# Nanobody recognition of a bacterial cupin domain

The target is a bacterial (S)-ureidoglycine aminohydrolase cupin domain-containing protein.

Target sequence: MPTVNDITVQKPTEREITHCQTWPIWTCGVSEFEWEYTQTEKCLIIEGRVTISDNPDSGQTVSFGPGDFVVLPDRLKCFWKVTEPVKKHYNFQ

Starting nanobody, numbered sequentially: QVQLVESGGGLVQAGGSLRLSCAASGRLFRNLDIGWFRQAPGKERDIVAAIRALGGSTYYADSVKGRFTISRDNAKNTVYLQMNSLKPEDTAVYYCNANMPGYPFDLGLFSWGQGTQVTVSS

In silico complex, binder last:
């Protein structure tokens, strides 16, 4: 089973940035929610800040913010904490 | 993680009413968007109604607008679909599904349950 260690956070290439502009936009205010992925999600973060954890109270975390290209793998069970309002392009594989 | 169980289906005469329940488990159910969908034999699964976690805004398919009402009781971790003025064409298996807040309601990103059968006789 994937963990937050299987999330990738990278600087996108110029080609990736251009491609991501064709993807729909998602926005989300400061909040938290749990999720289990049934498809891989790729994201280009435009604004905001997110911390994702395996457990709500402890464990490993991954954080990302503006300019990051993020891949959240299929079957990941996680907790999202949006700490600054997010705007991102997203695509489900 | 969130698990959803549909109930409340049954056989009803045309013009009657039913109330479907979508009971959820999970720590942060109140923060998820919830939709009701239905699938009649030989048809694709279609969205019927949905409710956003944030702000509680609702969506209804044209075929049910004015007859169906979706509501959310966060204290009971349950979303309801009140179905009034039922017609034979409402006959289907009804499913609920969840999405992370703010995504299109019809992405179908959560596992589908077994659903609850609604049969409307004339």
């Amino acid at each position: 089973m994937p963990t937050v260690n299987d999330i990738t956070v990278q600087k996108p290439t110029e080609r990736e940035i251009t491609h991501c502009q064709t993807w729909p936009i998602w926005t989300c205010g400061v909040s938290e929610f749990e999720w289990e992925y049934t498809q891989t999600e790729k994201c280009l973060i435009i604004e905001g800040r997110v911390t994702i954890s395996d457990n709500p109270d402890s464990g490993q975390t991954v954080s990302f913010g503006p300019g990051d290209f993020v891949v959240l793998p299929d079957r990941l069970k996680c907790f999202w904490k949006v700490t600054e309002p997010v705007k991102k392009h997203y695509n489900f594989q | 993680q969130v698990q959803l169980v549909e109930s409340g289906g049954g056989l009803v005469q045309a013009g009657g009413s039913l109330r479907l329940s979508c009971a959820a488990s999970g720590r942060l159910f109140r923060n998820l968007d919830i939709g009701w969908f239905r699938q009649a034999p030989g048809k694709e699964r279609d969205i019927v109604a949905a409710i956003r976690a944030l702000g509680g805004s609702t969506y209804y398919a044209d075929s049910v607008k004015g007859r169906f009402t979706i509501s959310r009781d966060n204290a009971k971790n349950t979303v309801y679909l009140q179905m009034n003025s039922l017609k034979p064409e409402d006959t289907a298996v009804y499913y609920c599904n969840a999405n992370m807040p703010g995504y299109p309601f019809d992405l179908g990103l959560f596992s589908w349950g077994q659903g609850t059968q609604v049969t409307v006789s004339s």

All structures and outcomes here are computed, not measured, and come from assessing the interface of each predicted complex.

## G26H, N99E, Y103R and L109T

It seems from the prediction that this candidate binds much less strongly than its parent, the starting design. No reliable pose emerges. In the parent, Tyr103 of CDR3 lies against the target's Trp26, Tyr90 and Phe92 and hydrogen-bonds to Glu41 and Lys88. Arginine removes the ring and could put a positive charge beside that lysine, though the other changes may also contribute.

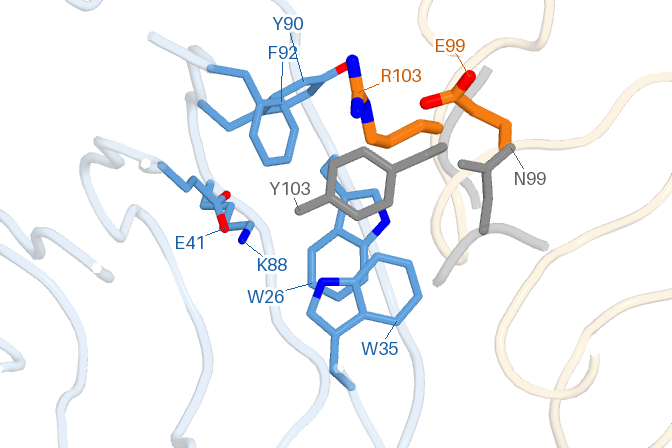
Y103R and N99E near target Trp26, Trp35, Glu41 and Lys88, with old side chains gray, new ones orange and target residues blue. Only one of the repeated predictions is pictured each time, with dashes for its possible hydrogen bonds; some don't hold up in repeat predictions, and the text doesn't count them.

## L28K, P101I, Y103M and F110W

These changes are predicted to be strongly unfavorable for binding, and the nanobody finds no dependable position. The parent's Pro101 rests on target Phe33, with a backbone hydrogen bond to Trp26. Isoleucine relaxes the backbone constraint, while Met103 lacks tyrosine's ring and hydroxyl. Either could unsettle CDR3.

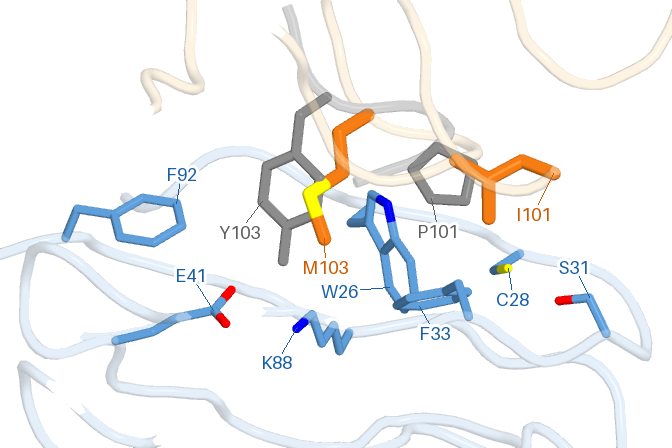
Y103M and P101I laid onto the parent's pose, near target Trp26, Phe33, Glu41 and Lys88.

## M100Y and P101V

When this pair is introduced, the modelled complex is weaker and its geometry uncertain. The parent's flexible Met100 fits against the target's Phe33, Trp35 and Trp80. A stiffer tyrosine may suit this aromatic cluster poorly, but the neighboring proline is lost too.

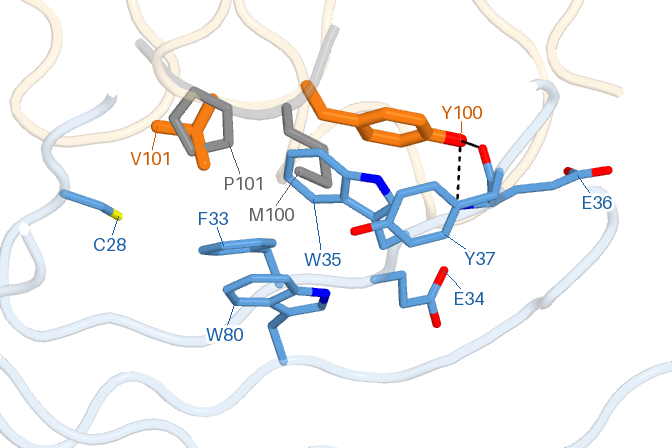
M100Y and P101V beside target Phe33, Trp35 and Trp80.

## N31S and L109I

Predicted binding is improved, and this candidate becomes the parent. The pose shifts: in CDR1, Asn31 hydrogen-bonded to the backbone of target Glu32, whereas the shorter Ser31 bonds to that of Glu34 and touches Trp35. The nanobody's Arg27 trades its salt bridge with target Asp57 for one with Glu34.

Ile109 keeps leucine's contact with target Phe92 but loses the Trp35 contact and a backbone hydrogen bond to Thr38. The gain may therefore come from the reseated CDR1, although neither change is tested alone.

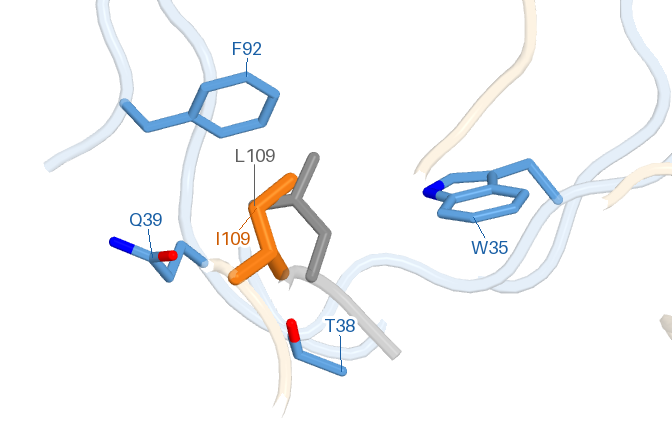
L109I beside target Trp35, Thr38, Gln39 and Phe92.

## L28N and P101L

This variant appears, in the model, to bind far less strongly than the parent, with no convincing pose. Leu28 in CDR1 lay along the target's Glu34, Trp35 and Glu36, and asparagine offers that stretch less nonpolar surface. Replacing Pro101 may also loosen the loop where it meets target Trp26.

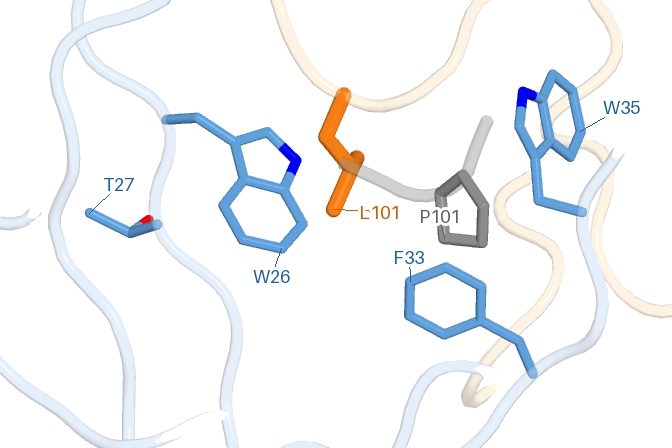
P101L laid onto the parent's pose, near target Trp26 and Phe33.

## S31A and P104L

The pair is computed to be highly unfavorable for binding, and the pose is unresolved. Alanine lacks the hydroxyl with which Ser31 can bond to the backbone of target Glu34. Pro104 only grazes target Tyr90, but it may help position the nanobody's adjacent Tyr103.

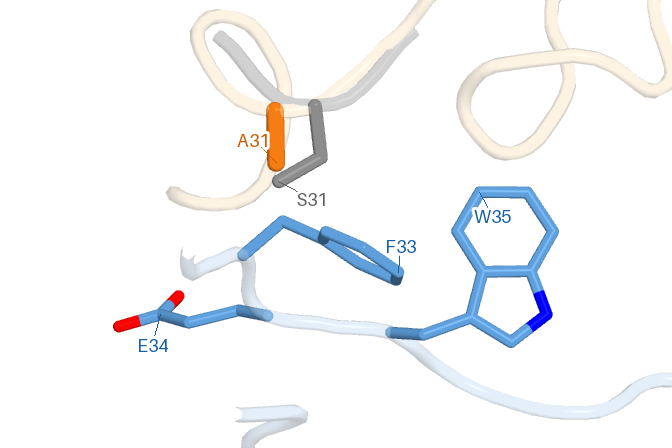
S31A beside target Phe33, Glu34 and Trp35.

## R27S and L107E

With these changes, the predicted complex is weaker. Ser27 hardly reaches target Glu34, so arginine's salt bridge disappears. Leu107 in CDR3 covered target Phe92, whereas glutamate merely brushes Tyr90. A charge pair and a hydrophobic contact are lost together, and either could explain the decline.

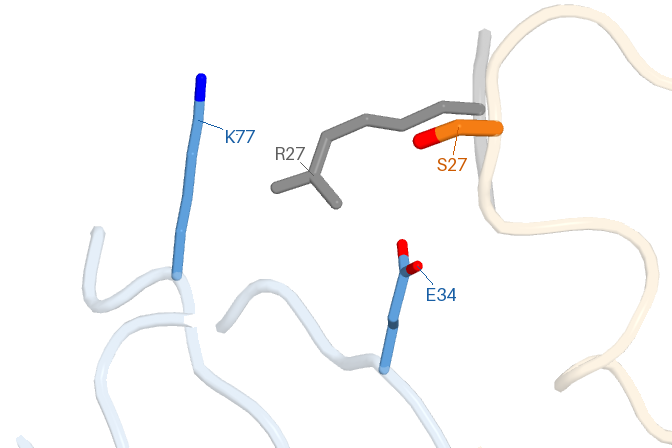
R27S near target Glu34 and Lys77.

## L28I and M100P

Binding is expected to improve under these changes, and both are carried forward. Ile28 touches the same target residues as leucine, while the nanobody's Arg27 gains a salt bridge to Glu36. Pro100 retains methionine's contact with target Trp35 but gives up Tyr37 and Trp80. Consecutive prolines at 100 and 101 may stiffen CDR3 in a useful shape, an inference that the contacts cannot confirm.

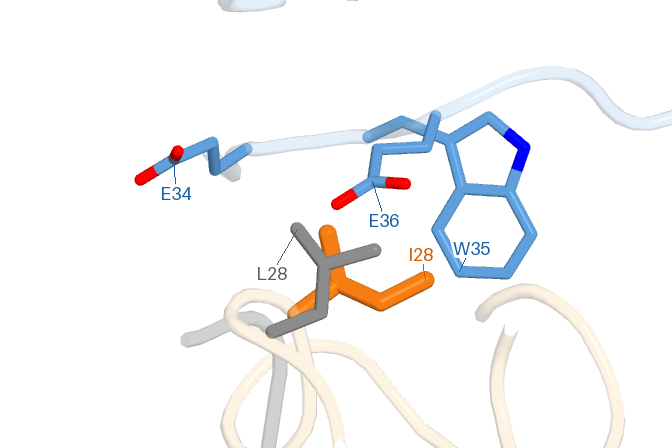
L28I along target Glu34, Trp35 and Glu36.

## R52S, D106G, I109L and F110T

The model suggests that this candidate binds more strongly, so it becomes the parent. The restored Leu109 adds a contact with target Phe92 and a backbone hydrogen bond to Thr38, keeping isoleucine's contact with Gln39. Thr110 scarcely touches target Trp35, on which phenylalanine rested. Positions 52, in CDR2, and 106 make no steady target contact before or after, so any effect there is probably indirect.

Elsewhere, the backbone of the nanobody's Gln1 bonds to target Glu36, while Arg27 leaves Glu36 and touches Pro56.

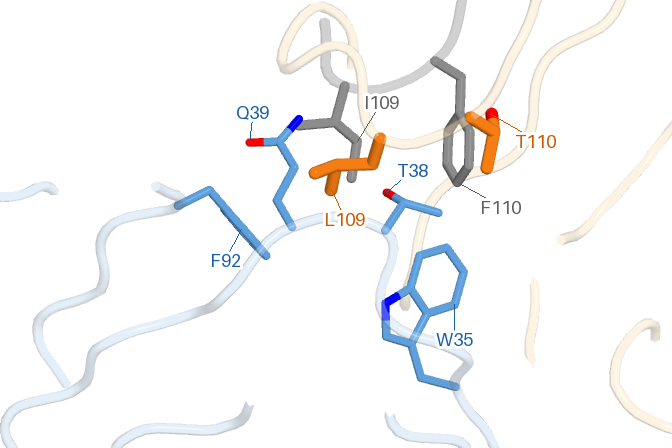
I109L and F110T near target Trp35, Thr38, Gln39 and Phe92.

## P100R, G102D, Y103F and L107K

This set is predicted to be very unfavorable for binding and yields no trustworthy pose. It places three charged side chains in a loop that faces the target's aromatic Trp26, Trp35 and Phe92, where burying them would probably be costly. Phe103 also lacks the hydroxyl needed for bonding to target Glu41 and Lys88.

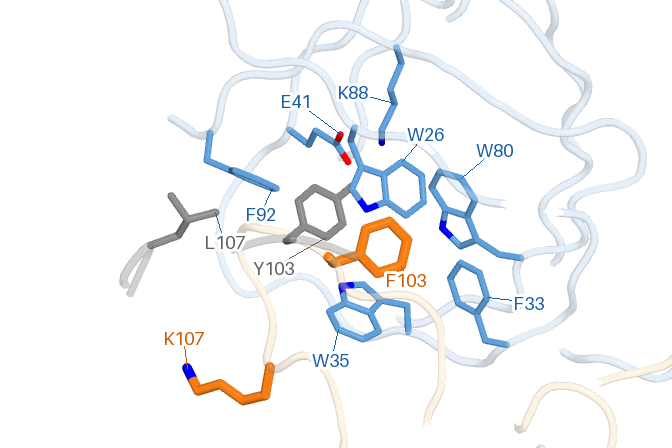
Y103F and L107K near target Trp26, Glu41, Lys88 and Phe92.

## L32I, Y103F, L107V and L109Y

When these changes are introduced, the computed complex is much weaker. The pose shifts, and Phe103 touches the target's Trp26, Trp35 and Phe92 without tyrosine's hydrogen bonds to Glu41 and Lys88. In CDR1, Ile32 loses leucine's contact with target Trp35, and Arg27 loses its salt bridge.

Val107 and Tyr109 form backbone hydrogen bonds with target Thr38 and Glu36, respectively, but these apparently do not compensate. The result is consistent with a role for the Tyr103 hydroxyl, without isolating it.

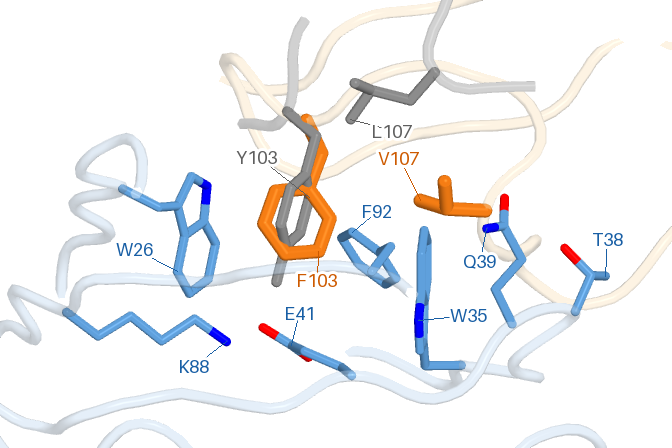
Y103F and L107V near target Trp26, Thr38, Glu41, Lys88 and Phe92.

## P100R and P101F

Modelled binding is severely impaired, although both new side chains reach more of the target. Arg100 contacts its Phe33, Trp35 and Trp80 and hydrogen-bonds to Tyr37, while Phe101 keeps the backbone bond to Trp26 and adds contact with Cys28. However, the arginine lies close to the target's positive Lys88, and both prolines are gone. Repulsion and a looser loop may outweigh the added contacts.

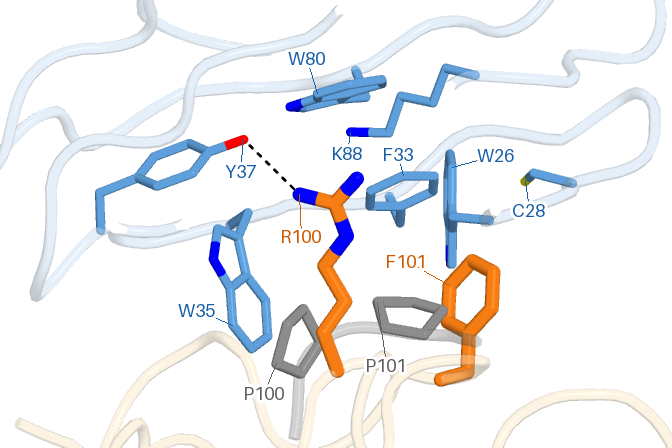
P100R and P101F among target Trp26, Phe33, Trp35, Tyr37 and Lys88.

## I28W and P100S

This variant seems, by prediction, to bind much less strongly than the parent, and its placement is uncertain. Tryptophan may be too bulky where Ile28 meets target Glu34 and Trp35. Ser100 gives up proline's rigidity and offers less nonpolar surface to the same Trp35.

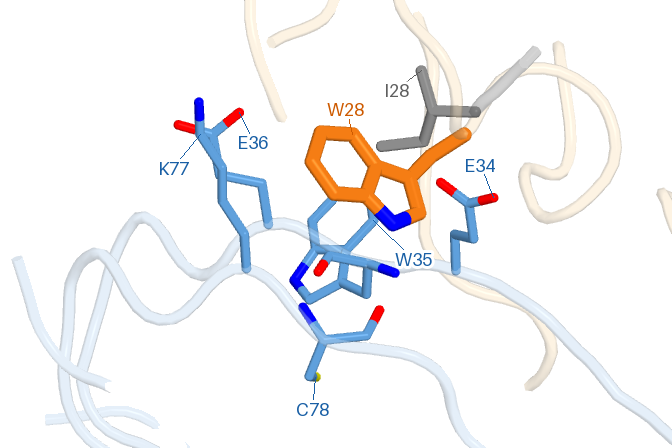
I28W laid onto the parent's pose, near target Glu34, Trp35 and Glu36.

## I28L and L109R

The combination is computed to be strongly unfavorable for binding, with no credible pose. Earlier parents accommodated Leu28, which makes Arg109 the likelier cause. It introduces a long, charged side chain where leucine lay against target Gln39 and Phe92.

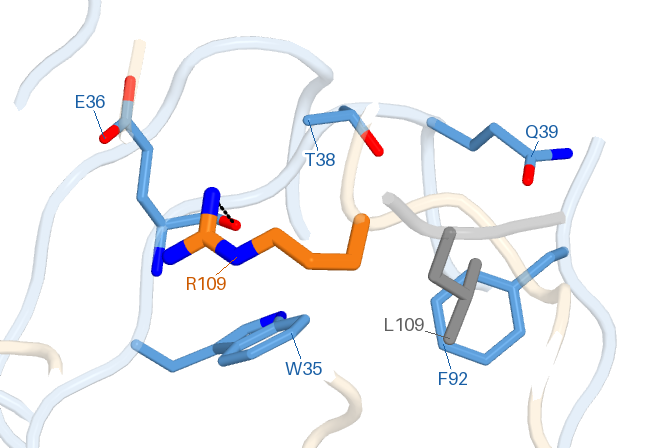
L109R near target Thr38, Gln39 and Phe92.

## I28L and Y103S

With this pair, the predicted complex is far weaker and has no well-defined arrangement. The return to Leu28 is again conservative, so suspicion falls on Ser103. Serine has a hydroxyl, but it is probably too short to reach target Glu41 and Lys88, and it has no ring to set against Trp26, Tyr90 and Phe92.

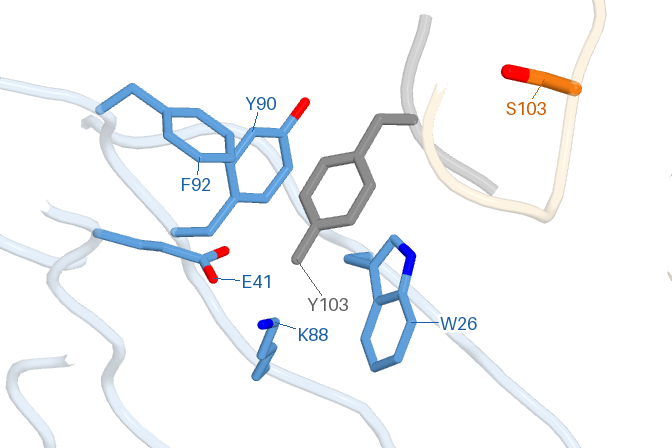
Y103S laid onto the parent's pose, near target Trp26, Glu41, Lys88, Tyr90 and Phe92.

## I28K, P100V, G102L and Y103V

Binding is predicted to be badly impaired, and the model settles on no reliable pose. Val103 supplies neither tyrosine's ring nor its hydrogen bonds, and Leu102 adds bulk where glycine skims target Trp26. Lys28 and Val100 also alter two contacts with target Trp35, so no single cause stands out.

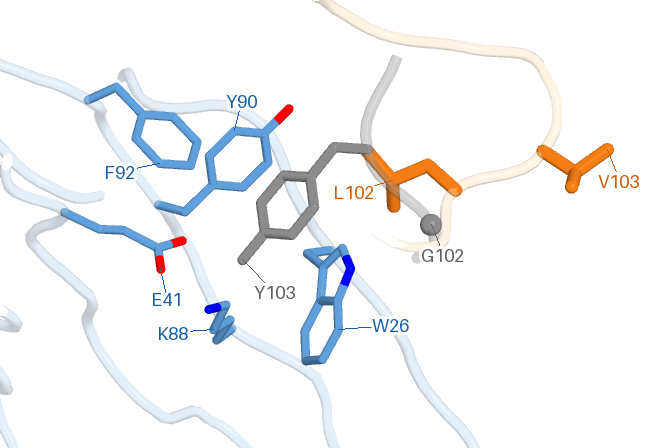
Y103V and G102L laid onto the parent's pose, near target Trp26, Glu41 and Lys88.

## R27I and P100W

The prediction suggests that this candidate binds far less strongly than the parent, again without a dependable pose. Ile27 cannot form arginine's salt bridge with target Glu34. Trp100 replaces the compact proline against target Trp35 and may crowd the site or reshape the loop.

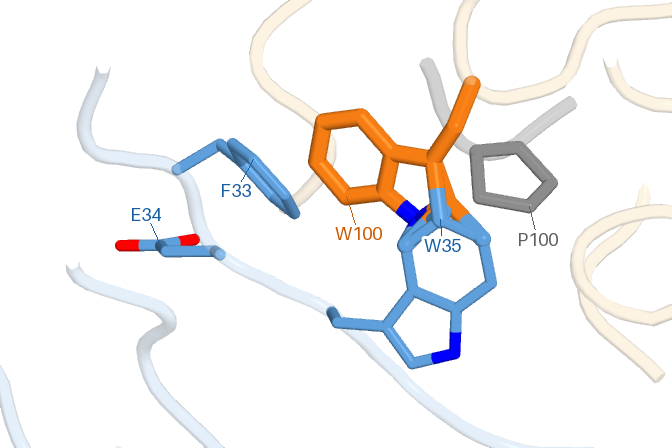
P100W beside target Phe33, Glu34 and Trp35.

## What the target wants from a binder

The best design is the candidate made by R52S, D106G, I109L and F110T. It differs from the start by L28I, N31S, R52S, M100P, D106G and F110T, has a confidently modelled interface, and is predicted to bind much more strongly.

Its sequence is: QVQLVESGGGLVQAGGSLRLSCAASGRIFRSLDIGWFRQAPGKERDIVAAISALGGSTYYADSVKGRFTISRDNAKNTVYLQMNSLKPEDTAVYYCNANPPGYPFGLGLTSWGQGTQVTVSS

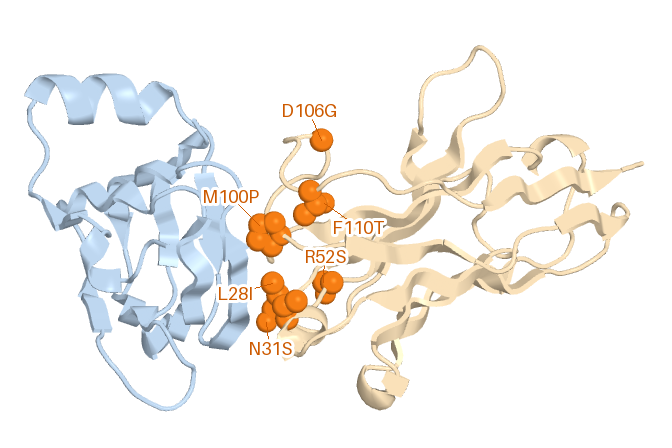
The final complex, with the target pale blue, the nanobody pale orange and side chains that differ from the start as orange spheres.

Because every candidate combines changes, the preferences at individual positions are inferences. In CDR3, the predictions favor tyrosine at 103, with its ring against the target's Trp26, Tyr90 and Phe92 and its hydroxyl toward Glu41 and Lys88. They favor prolines at 100 and 101, on target Trp35 and Phe33, and leucines at 107 and 109 to cover Phe92.

In CDR1, they favor arginine at 27 to pair with target Glu34, and a small hydrogen-bonding residue, serine, at 31 to meet that glutamate's backbone. Aliphatic side chains, isoleucine at 28 and leucine at 32, suit target Trp35.

The predictions disfavor replacing Tyr103 or Pro101, removing the charge at 27, adding large side chains at 28 or 100, and introducing charges at 100, 107 or 109. Extra contacts alone do not ensure a gain: the favored binder meets this aromatic surface with compact nonpolar side chains and a few well-placed polar groups.